# Side-chain edits to a minibinder against an ECF sigma factor

A phenylalanine, flanked by a leucine and an aspartate, lies in a helical stretch of the target, an RNA polymerase sigma-70 factor of the ECF subfamily from Chitinophagaceae. The surrounding surface mixes hydrophobic and charged side chains.

Target sequence, possibly a single domain: MTSESIDNQLMFRVKEGNLDQMGLLFDRHHRSLYGFFYHNTGLKNESEDLVQTVFMNMIRSRATFTGSHKFETWMYTIARNALKDHYRKNKRSAGFVDADEVTSQLKDSAEADDKIHRKEEERLLKKALELLNETDRELIILSRYQEMKYQEIAVLMNLSEGAIKVRIHRAVKQLKENYLQLSHKTILS

Starting sequence of the 63-residue minibinder: MPRLLRFLRDPRDLRNRREFEEFERRFFRELERQFGEGGNRREYREFRRMFTGLFRRWRREFE

Predicted structure:
Amino acid sequence: MTSESIDNQLMFRVKEGNLDQMGLLFDRHHRSLYGFFYHNTGLKNESEDLVQTVFMNMIRSRATFTGSHKFETWMYTIARNALKDHYRKNKRSAGFVDADEVTSQLKDSAEADDKIHRKEEERLLKKALELLNETDRELIILSRYQEMKYQEIAVLMNLSEGAIKVRIHRAVKQLKENYLQLSHKTILS
Amino acid sequence: MPRLLRFLRDPRDLRNRREFEEFERRFFRELERQFGEGGNRREYREFRRMFTGLFRRWRREFE
């Protein structure tokens, strides 16, 4: 039984009234959803709230899951809506951005030098992502971090797979340019 | 609605069943405090049911 088949079965059980089965979907997906929100927003606490919002909204909207697409695609439809609402609310609260830096929990002293380099690379990548427009950032995160197939992203965004490939290529190019510019600035400073 | 509890930690990293049960009690007390009187009672009951099933599954890992 595939991972995708398990998700669909669990969600059909939720629709039948077995709401505790949504807890199994939480266990399977909450970390990847957190990553999606954190990579898009850079905000730890808000990303936790958004994950919880998605699960509440999946319960509210459970009738809309038909199985015509994978559970994960349906889940990310709801996640994208939550992300858009988050951006709209934070736009009204101008200048209220949590610039929290993520620190790795590495314990070995041999890894201390690697940890410093990885921390700097992660910081630069986070900043490079922040310089992208919201759509380009989301496309990179869905394709590279969540490893969604382009066909699935096309369904999610109601675009052709060809259009998705072109937009992701452009977004990756822009991300690389942003990262190199930030890298060069860090070396000079 | 104010922010729900901090990111739910995976309590399977706790050392023993007693610590797990203490975490579980604290989690549901906080969930009820944030949702029980000031929120939508249907949403609280559904969300509570979701987490009840999850903690029951996690508890088995200490048996």
């Amino acid at each position: 039984m595939t991972s995708e088949s398990i998700d669909n079965q669990l969600m059909f059980r939720v629709k039948e009234g077995n709401l505790d089965q949504m807890g199994l979907l939480f266990d399977r997906h909450h970390r990847s959803l957190y990553g999606f929100f954190y990579h898009n927003t850079g905000l730890k606490n808000e990303s936790e709230d958004l994950v919880q919002t998605v699960f509440m909204n999946m319960i509210r909207s459970r009738a809309t899951f038909t199985g015509s697409h994978k559970f994960e695609t349906w889940m990310y439809t709801i996640a994208r809506n939550a992300l858009k609402d988050h951006y709209r609310k934070n736009k009204r609260s101008a200048g209220f951005v949590d610039a929290d830096e993520v620190t790795s929990q590495l314990k070995d002293s041999a890894e201390a030098d690697d940890k410093i380099h990885r921390k700097e690379e992660e910081r630069l990548l986070k900043k490079a992502l922040e310089l992208l427009n919201e759509t380009d950032r989301e496309l990179i995160i869905l394709s590279r971090y969540q490893e969604m197939k382009y066909q699935e992203i096309a369904v999610l965004m109601n675009l052709s797979e060809g259009a998705i490939k072109v937009r992701i290529h452009r977004a990756v190019k822009q991300l690389k340019e942003n990262y190199l510019q930030l890298s060069h600035k860090t070396i000079l400073s | 609605m104010p922010r729900l509890l901090r990111f739910l930690r995976d309590p399977r990293d706790l050392r023993n069943r007693r610590e797990f049960e203490e975490f579980e009690r604290r989690f549901f007390r906080e969930l009820e405090r944030q949702f029980g009187e000031g929120g939508n009672r249907r949403e609280y009951r559904e969300f509570r049911r979701m987490f009840t099933g999850l903690f029951r599954r996690w508890r088995r890992e200490f048996e």

All structures and effects described here came from computational prediction, not measurement. Each candidate was made by editing the running best and was compared with it, and every edit refers to a binder residue. The first running best was the starting design, which could not be placed reliably on the target.

## 1. L5H, F7Y, F47Y and R57W

The candidate carrying L5H and F7Y in the N-terminal loop, with F47Y and R57W in the second helix, was expected to be a weaker binder than the start. Three hydrophobic side chains gained polar groups, and a charged one became aromatic. Neither design had a dependable placement, so contacts could not explain the difference.

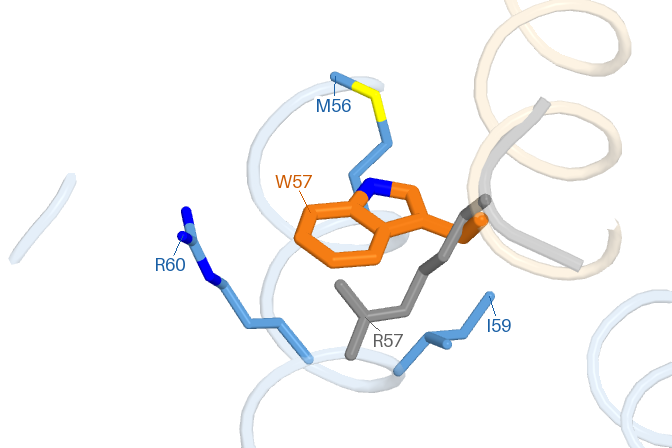
R57W near target M56, I59 and R60, with the old binder laid onto the new pose; the old side chain is gray, the new one orange and the target's residues blue. Only one of the repeated predictions is pictured each time, with dashes for its possible hydrogen bonds; the text counts only contacts that most of the models share.

## 2. R6Y, F7L, L54Y and R57W

Combining the loop edits R6Y and F7L with L54Y and R57W in the second helix also gave what was expected to be a weaker binder. Trading two positive charges for aromatic bulk left the position on the target unresolved, and the starting design remained the running best.

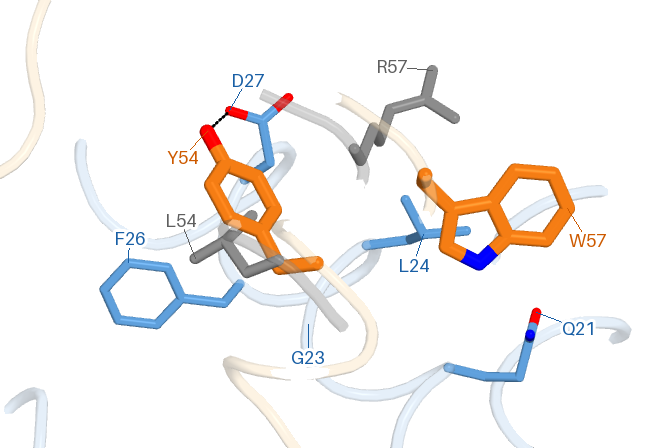
L54Y and R57W with target Q21, G23, L24, F26 and D27.

## 3. D10E, R26E, E43D and R49E

With D10E in the loop, R26E in the first helix, and E43D and R49E in the second, the candidate was expected to be a much stronger binder. A defined interface emerged. Binder D43 lay against target M56 and formed a salt bridge with target R60. Binder E49 rested on target L19 and D20, despite sharing the latter's charge, while binder E10 and E26 made no lasting contact.

Replacing two arginines with glutamates made the binder considerably less positive, which may have helped it approach the site's arginines, but no edit was tested alone. All four were carried forward.

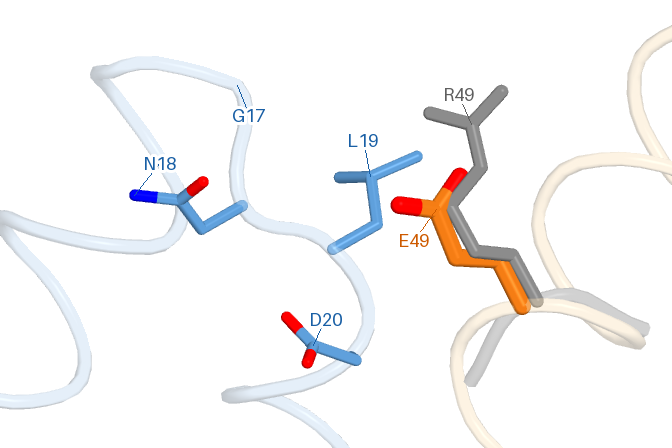
R49E with target G17, N18, L19 and D20.

## 4. L4R, R9T and E49R

The loop edits L4R and R9T, together with the reversal E49R, were expected to make a far weaker binder. The placement became uncertain again. Binder L4 had only grazed target Q52, but binder R9 had lain against target Y34 and formed a salt bridge with target E48, which threonine cannot do. An arginine at binder position 49 might have been expected to pair with target D20, yet any such benefit failed to rescue this combination.

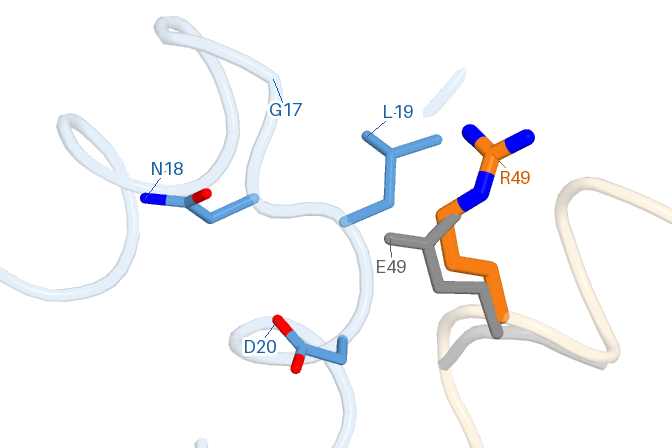
E49R with target G17, N18, L19 and D20.

## 5. L5M, Q34R, M50A and G53P

A much weaker binder was expected from L5M in the loop, Q34R in the first helix, and M50A and G53P in the second. Binder M50 had nestled among target M22, F26, F55 and I59, whereas the short alanine touched only target L19 in a shifted pose. Proline at binder position 53 met target D20 and may have distorted the helix.

Binder M5 lost the leucine's contacts with target F26 and V51, and binder R9 lost its salt bridge. New hydrogen bonds, from binder M5 to target E48 and from binder R34 to target D49, Q52 and T53, apparently did not compensate.

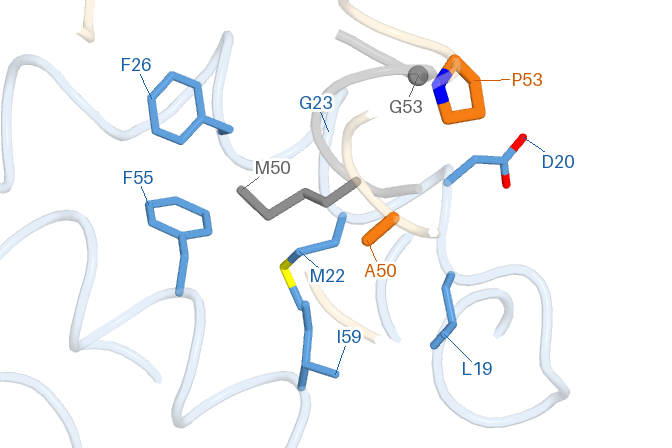
M50A and G53P with target L19, D20, M22, G23, F26, F55 and I59.

## 6. R6K, L8N, M50I and F51L

The candidate with R6K and L8N in the loop and M50I and F51L in the second helix was expected to be a far weaker binder. It could not be positioned with confidence. Binder L8, M50 and F51 had all touched target F26, and binder R6 had hydrogen-bonded to target N45. A polar asparagine, a branched isoleucine and a smaller leucine probably enclosed the target's ring less well.

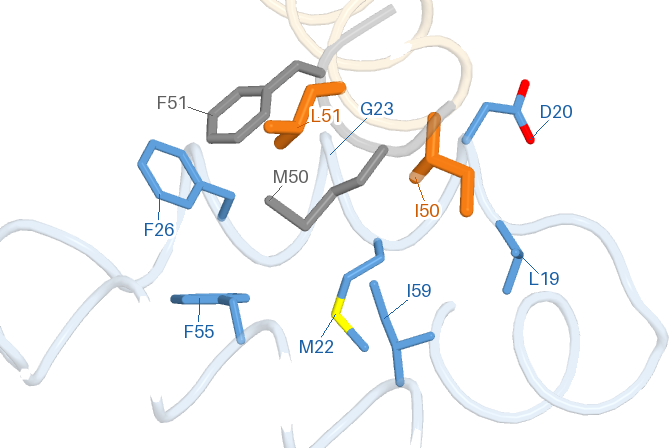
M50I and F51L, laid onto the earlier design's pose, with target M22, F26, F55 and I59 among the residues drawn.

## 7. L5M, G53H and L54Q

L5M in the loop, joined by G53H and L54Q in the second helix, yielded what was expected to be a much weaker binder. No reliable arrangement remained. Binder L5 had contacted target F26, E48 and V51, and binder L54 had covered target G23, F26 and D27, a partly nonpolar surface less suited to glutamine. Binder G53 had skimmed target D20, G23 and L24, perhaps leaving little room for histidine.

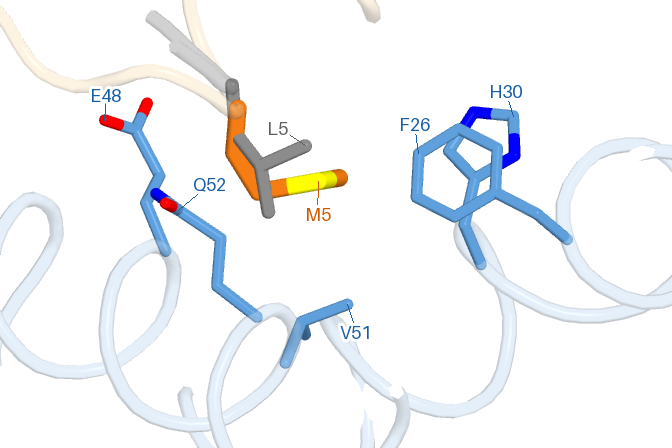
L5M with target F26, H30, E48, V51 and Q52.

## 8. F7H, G39P and R57H

The loop edits F7H and G39P, with R57H in the second helix, were expected to produce a stronger binder. Binder R57 had touched only target L24; the histidine kept that contact and also lay against target D27, forming a hydrogen bond. Its compact, polar ring seemed to suit this border between nonpolar and acidic surface.

Neither loop position contacted the target persistently, but the N-terminal loop rearranged its interactions. Binder L4 and L5 gained backbone hydrogen bonds to target Q52, and binder R6 a salt bridge with target D49, while binder R9 stopped resting on target Y34 and E48. The credit could not be divided, and all three edits entered the running best.

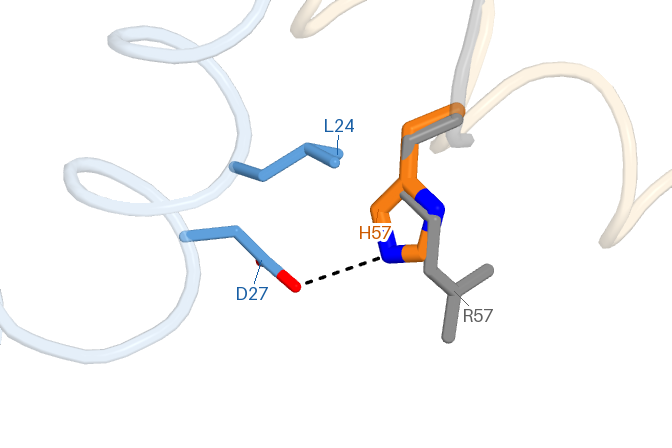
R57H with target L24 and D27.

## 9. E10Q and D43W

With E10Q in the loop and D43W in the second helix, the candidate was expected to be an about equally strong binder. In the running best, binder E10 had come to hydrogen-bond with target H30 and form a salt bridge with target R31; glutamine hydrogen-bonded to both. Binder W43 replaced the aspartate's salt bridge to target R60 with packing against target M56 and R60. The salt bridge between binder E46 and target R62 also disappeared. The new contacts may have offset the lost ion pairs, and neither edit was retained.

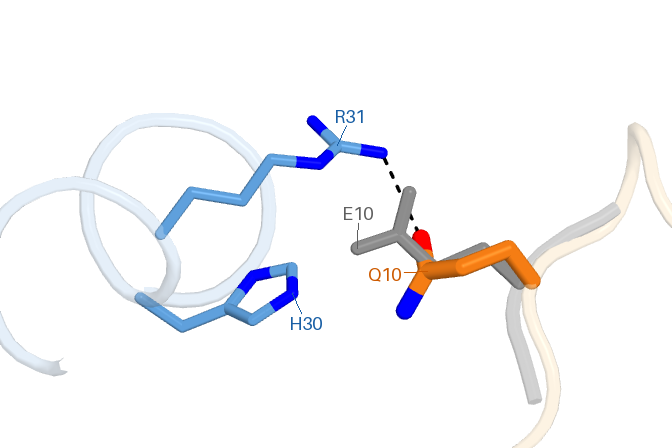
E10Q with target H30 and R31.

## 10. F23H and E61F

A stronger binder was expected when F23H in the first helix was paired with E61F in the second. Neither position held a contact with the target before or after, so any effect was presumably indirect. Binder R3 gained a salt bridge with target D49, binder D43 settled against target M56, and binder R42 no longer lay near the like-charged target R62. Binder R6 and W58 lost packing on target E48 and D27, respectively. Both edits were carried forward.

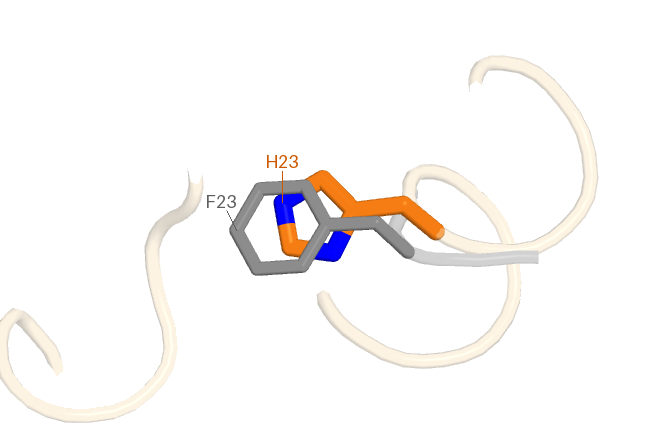
F23H, with no target residue close enough to be drawn.

## 11. E49R and M50E

The adjacent edits E49R and M50E in the second helix were expected to give a far weaker binder. The complex lost its defined geometry. Binder E49 had rested on target L19 and D20, and binder M50 had occupied the hydrophobic patch of target M22, F26, F55 and I59. Burying a carboxylate there would be costly, although the arginine may also have contributed.

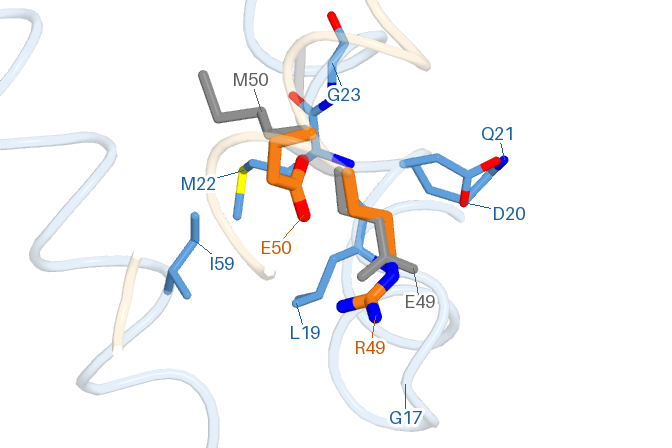
M50E and E49R, laid onto the earlier design's pose, with target L19, D20, M22 and I59 among the residues drawn.

## 12. L5D, D43A, M50W and F51I

L5D in the loop, with D43A, M50W and F51I in the second helix, made a candidate expected to be a much weaker binder. Its placement was unresolved. Aspartate introduced charge where binder L5 had met target F26, V51 and Q52, and alanine could not keep the salt bridge to target R60. Tryptophan may have been too bulky for the methionine's space, while isoleucine removed a ring that had touched target F26.

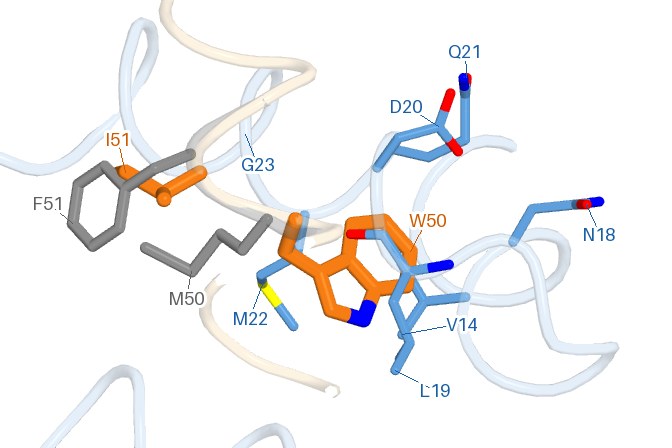
M50W and F51I, laid onto the earlier design's pose, with target L19, D20, M22 and G23 among the residues drawn.

## 13. M50D and W58R

The candidate bearing M50D and W58R, both in the second helix, was expected to be a far weaker binder. It found no trustworthy position. Binder W58 had hydrogen-bonded to target D27, a partner that arginine could in principle also engage. The likelier difficulty was the short, charged aspartate facing the hydrophobic patch that binder M50 had filled.

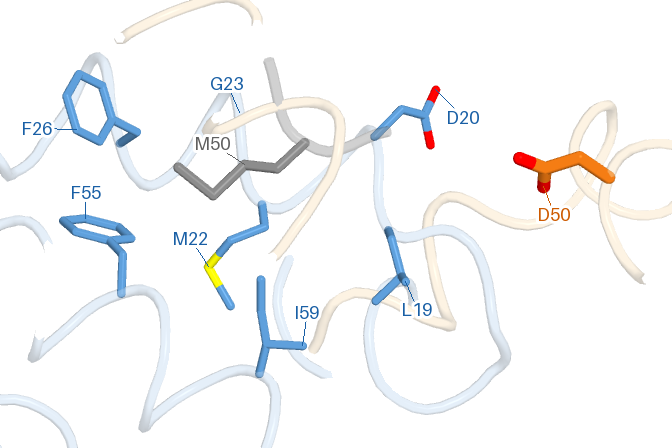
M50D, laid onto the earlier design's pose, with target L19, D20, M22, G23, F26, F55 and I59.

## 14. M1K, L4N and E10Y

Three loop edits, M1K, L4N and E10Y, were expected to leave a much weaker binder. The interface could no longer be modelled reliably. Binder M1 had touched target D49, and binder L4 had formed a backbone hydrogen bond with target Q52. Glutamine had seemed tolerable at binder position 10, so tyrosine's bulk beside target H30 and R31 may have mattered more than the lost charge. A change in loop shape was equally possible.

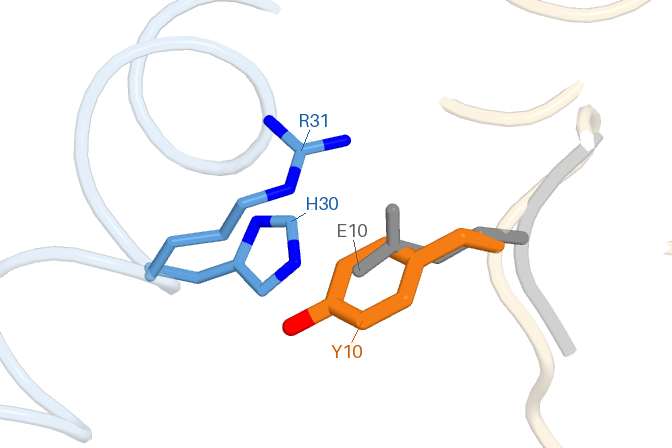
E10Y, laid onto the earlier design's pose, with target H30 and R31.

## 15. E49R, M50F and H57R

Editing the second helix with E49R, M50F and H57R gave what was expected to be a far weaker binder. No well-supported pose survived. Phenylalanine preserved the hydrophobicity of binder M50, but a rigid ring may not have fitted between target M22, F26, F55 and I59. The two reversions also removed the glutamate beside target L19 and the histidine bonded to target D27.

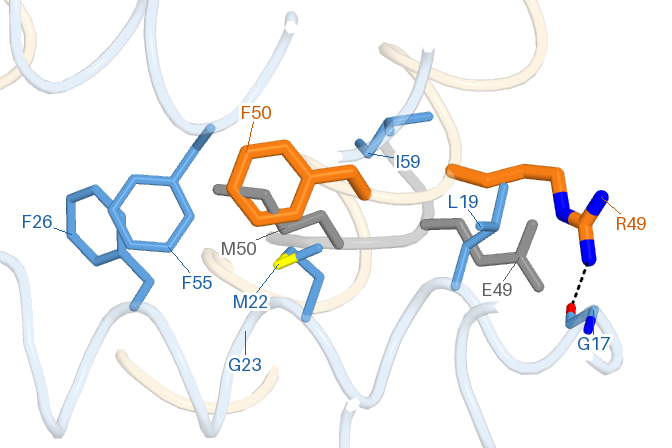
M50F and E49R with target G17, L19, M22, G23, F26, F55 and I59.

## 16. P2S, R3M, L5F and W58R

A much weaker binder was expected from the loop edits P2S, R3M and L5F with W58R in the second helix. In a shifted pose, binder F5 added contacts with target H30, Y34 and E48, and binder R58 formed a salt bridge with target D27. However, binder S2 bonded to target D49 instead of Q52, binder L4 lost its bond to target Q52, and both salt bridges to target D49 vanished. Broader packing apparently did not make up for the loop's lost anchoring.

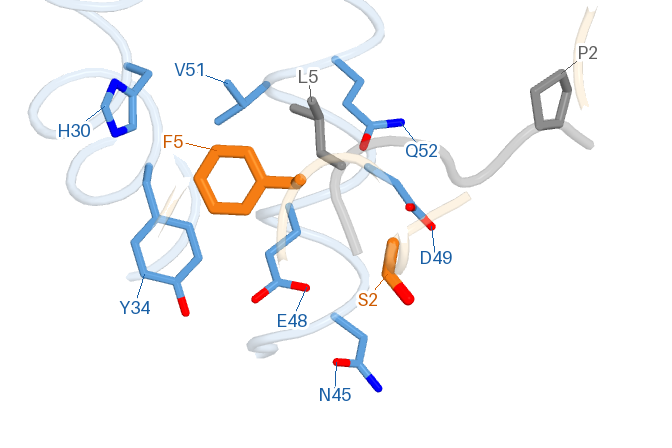
L5F and P2S with target H30, Y34, N45, E48, D49, V51 and Q52.

## 17. R3V, E10D, E46D and L54F

With R3V and E10D in the loop and E46D and L54F in the second helix, the candidate was expected to be a far weaker binder. The shorter acids kept their salt bridges to target R31 and R62, though binder D10 lacked the hydrogen bond to target H30. Binder V3 no longer engaged target D49, and binder F54 touched target G23 and F26 but not D27. As the pose moved, binder P2 and L4 released target Q52, and binder L5 left target F26, again suggesting a loosened loop.

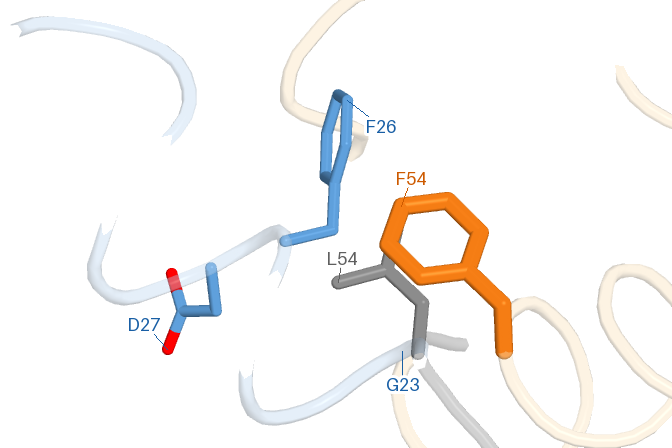
L54F with target G23, F26 and D27.

## 18. P2Y and F47L

P2Y in the loop and F47L in the second helix were together expected to make a much weaker binder. Binder F47 had spanned target Q52, F55, M56 and I59, whereas the smaller leucine reached only M56. Binder Y2 lost the proline's backbone hydrogen bond to target Q52, and binder L5 lost its own. Either the reduced hydrophobic cover or the disturbed loop could have accounted for the decline.

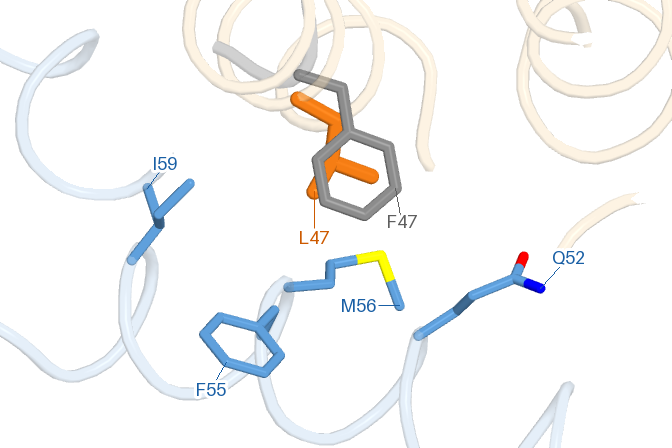
F47L with target Q52, F55, M56 and I59.

## The overall best and the preferences of the site

Candidate 10 was the overall best, carrying F7H, D10E, F23H, R26E, G39P, E43D, R49E, R57H and E61F. It had a confidently predicted interface and was expected to be a far stronger binder than the start.

Final sequence: MPRLLRHLREPRDLRNRREFEEHEREFFRELERQFGEGPNRRDYREFREMFTGLFRHWRRFFE

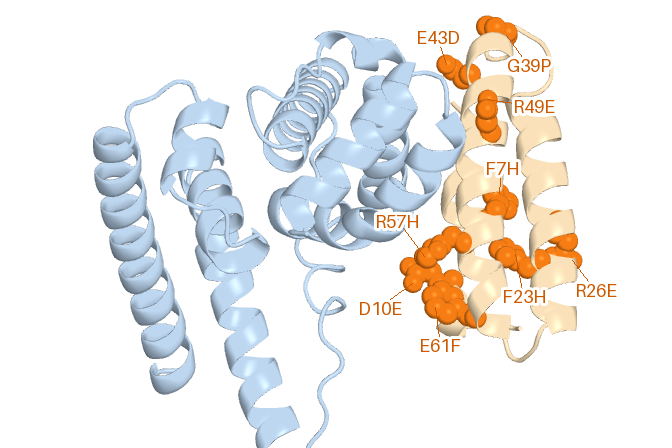
The whole final complex, with the target pale blue, the binder pale orange and the side chains that differ from the start as orange spheres.

Because edits always came in groups, the preferences at single positions remained inferences. The predictions favored a hydrophobic centre, with binder M50 among target M22, F26, F55 and I59, the ring of binder F47 over target F55, M56 and I59, and binder L5, L8, F51 and L54 around target F26. Every candidate that replaced binder M50, whether with a small, branched, aromatic or acidic residue, was expected to be a far weaker binder.

At the rim, the predictions favored polar partners: binder R3 and R6 for target D49, binder H57 and W58 for target D27, and binder R56 for target D20. Acids at binder positions 10, 43 and 46 met target R31, R60 and R62, although glutamine at 10 and tryptophan at 43 were tolerated together. Glutamate was preferred to arginine at binder position 49 in every combination tried. The main things to avoid, on these predictions, were charge or altered shape in the hydrophobic centre, and loop edits that broke the backbone hydrogen bonds from binder P2, L4 and L5 to target Q52.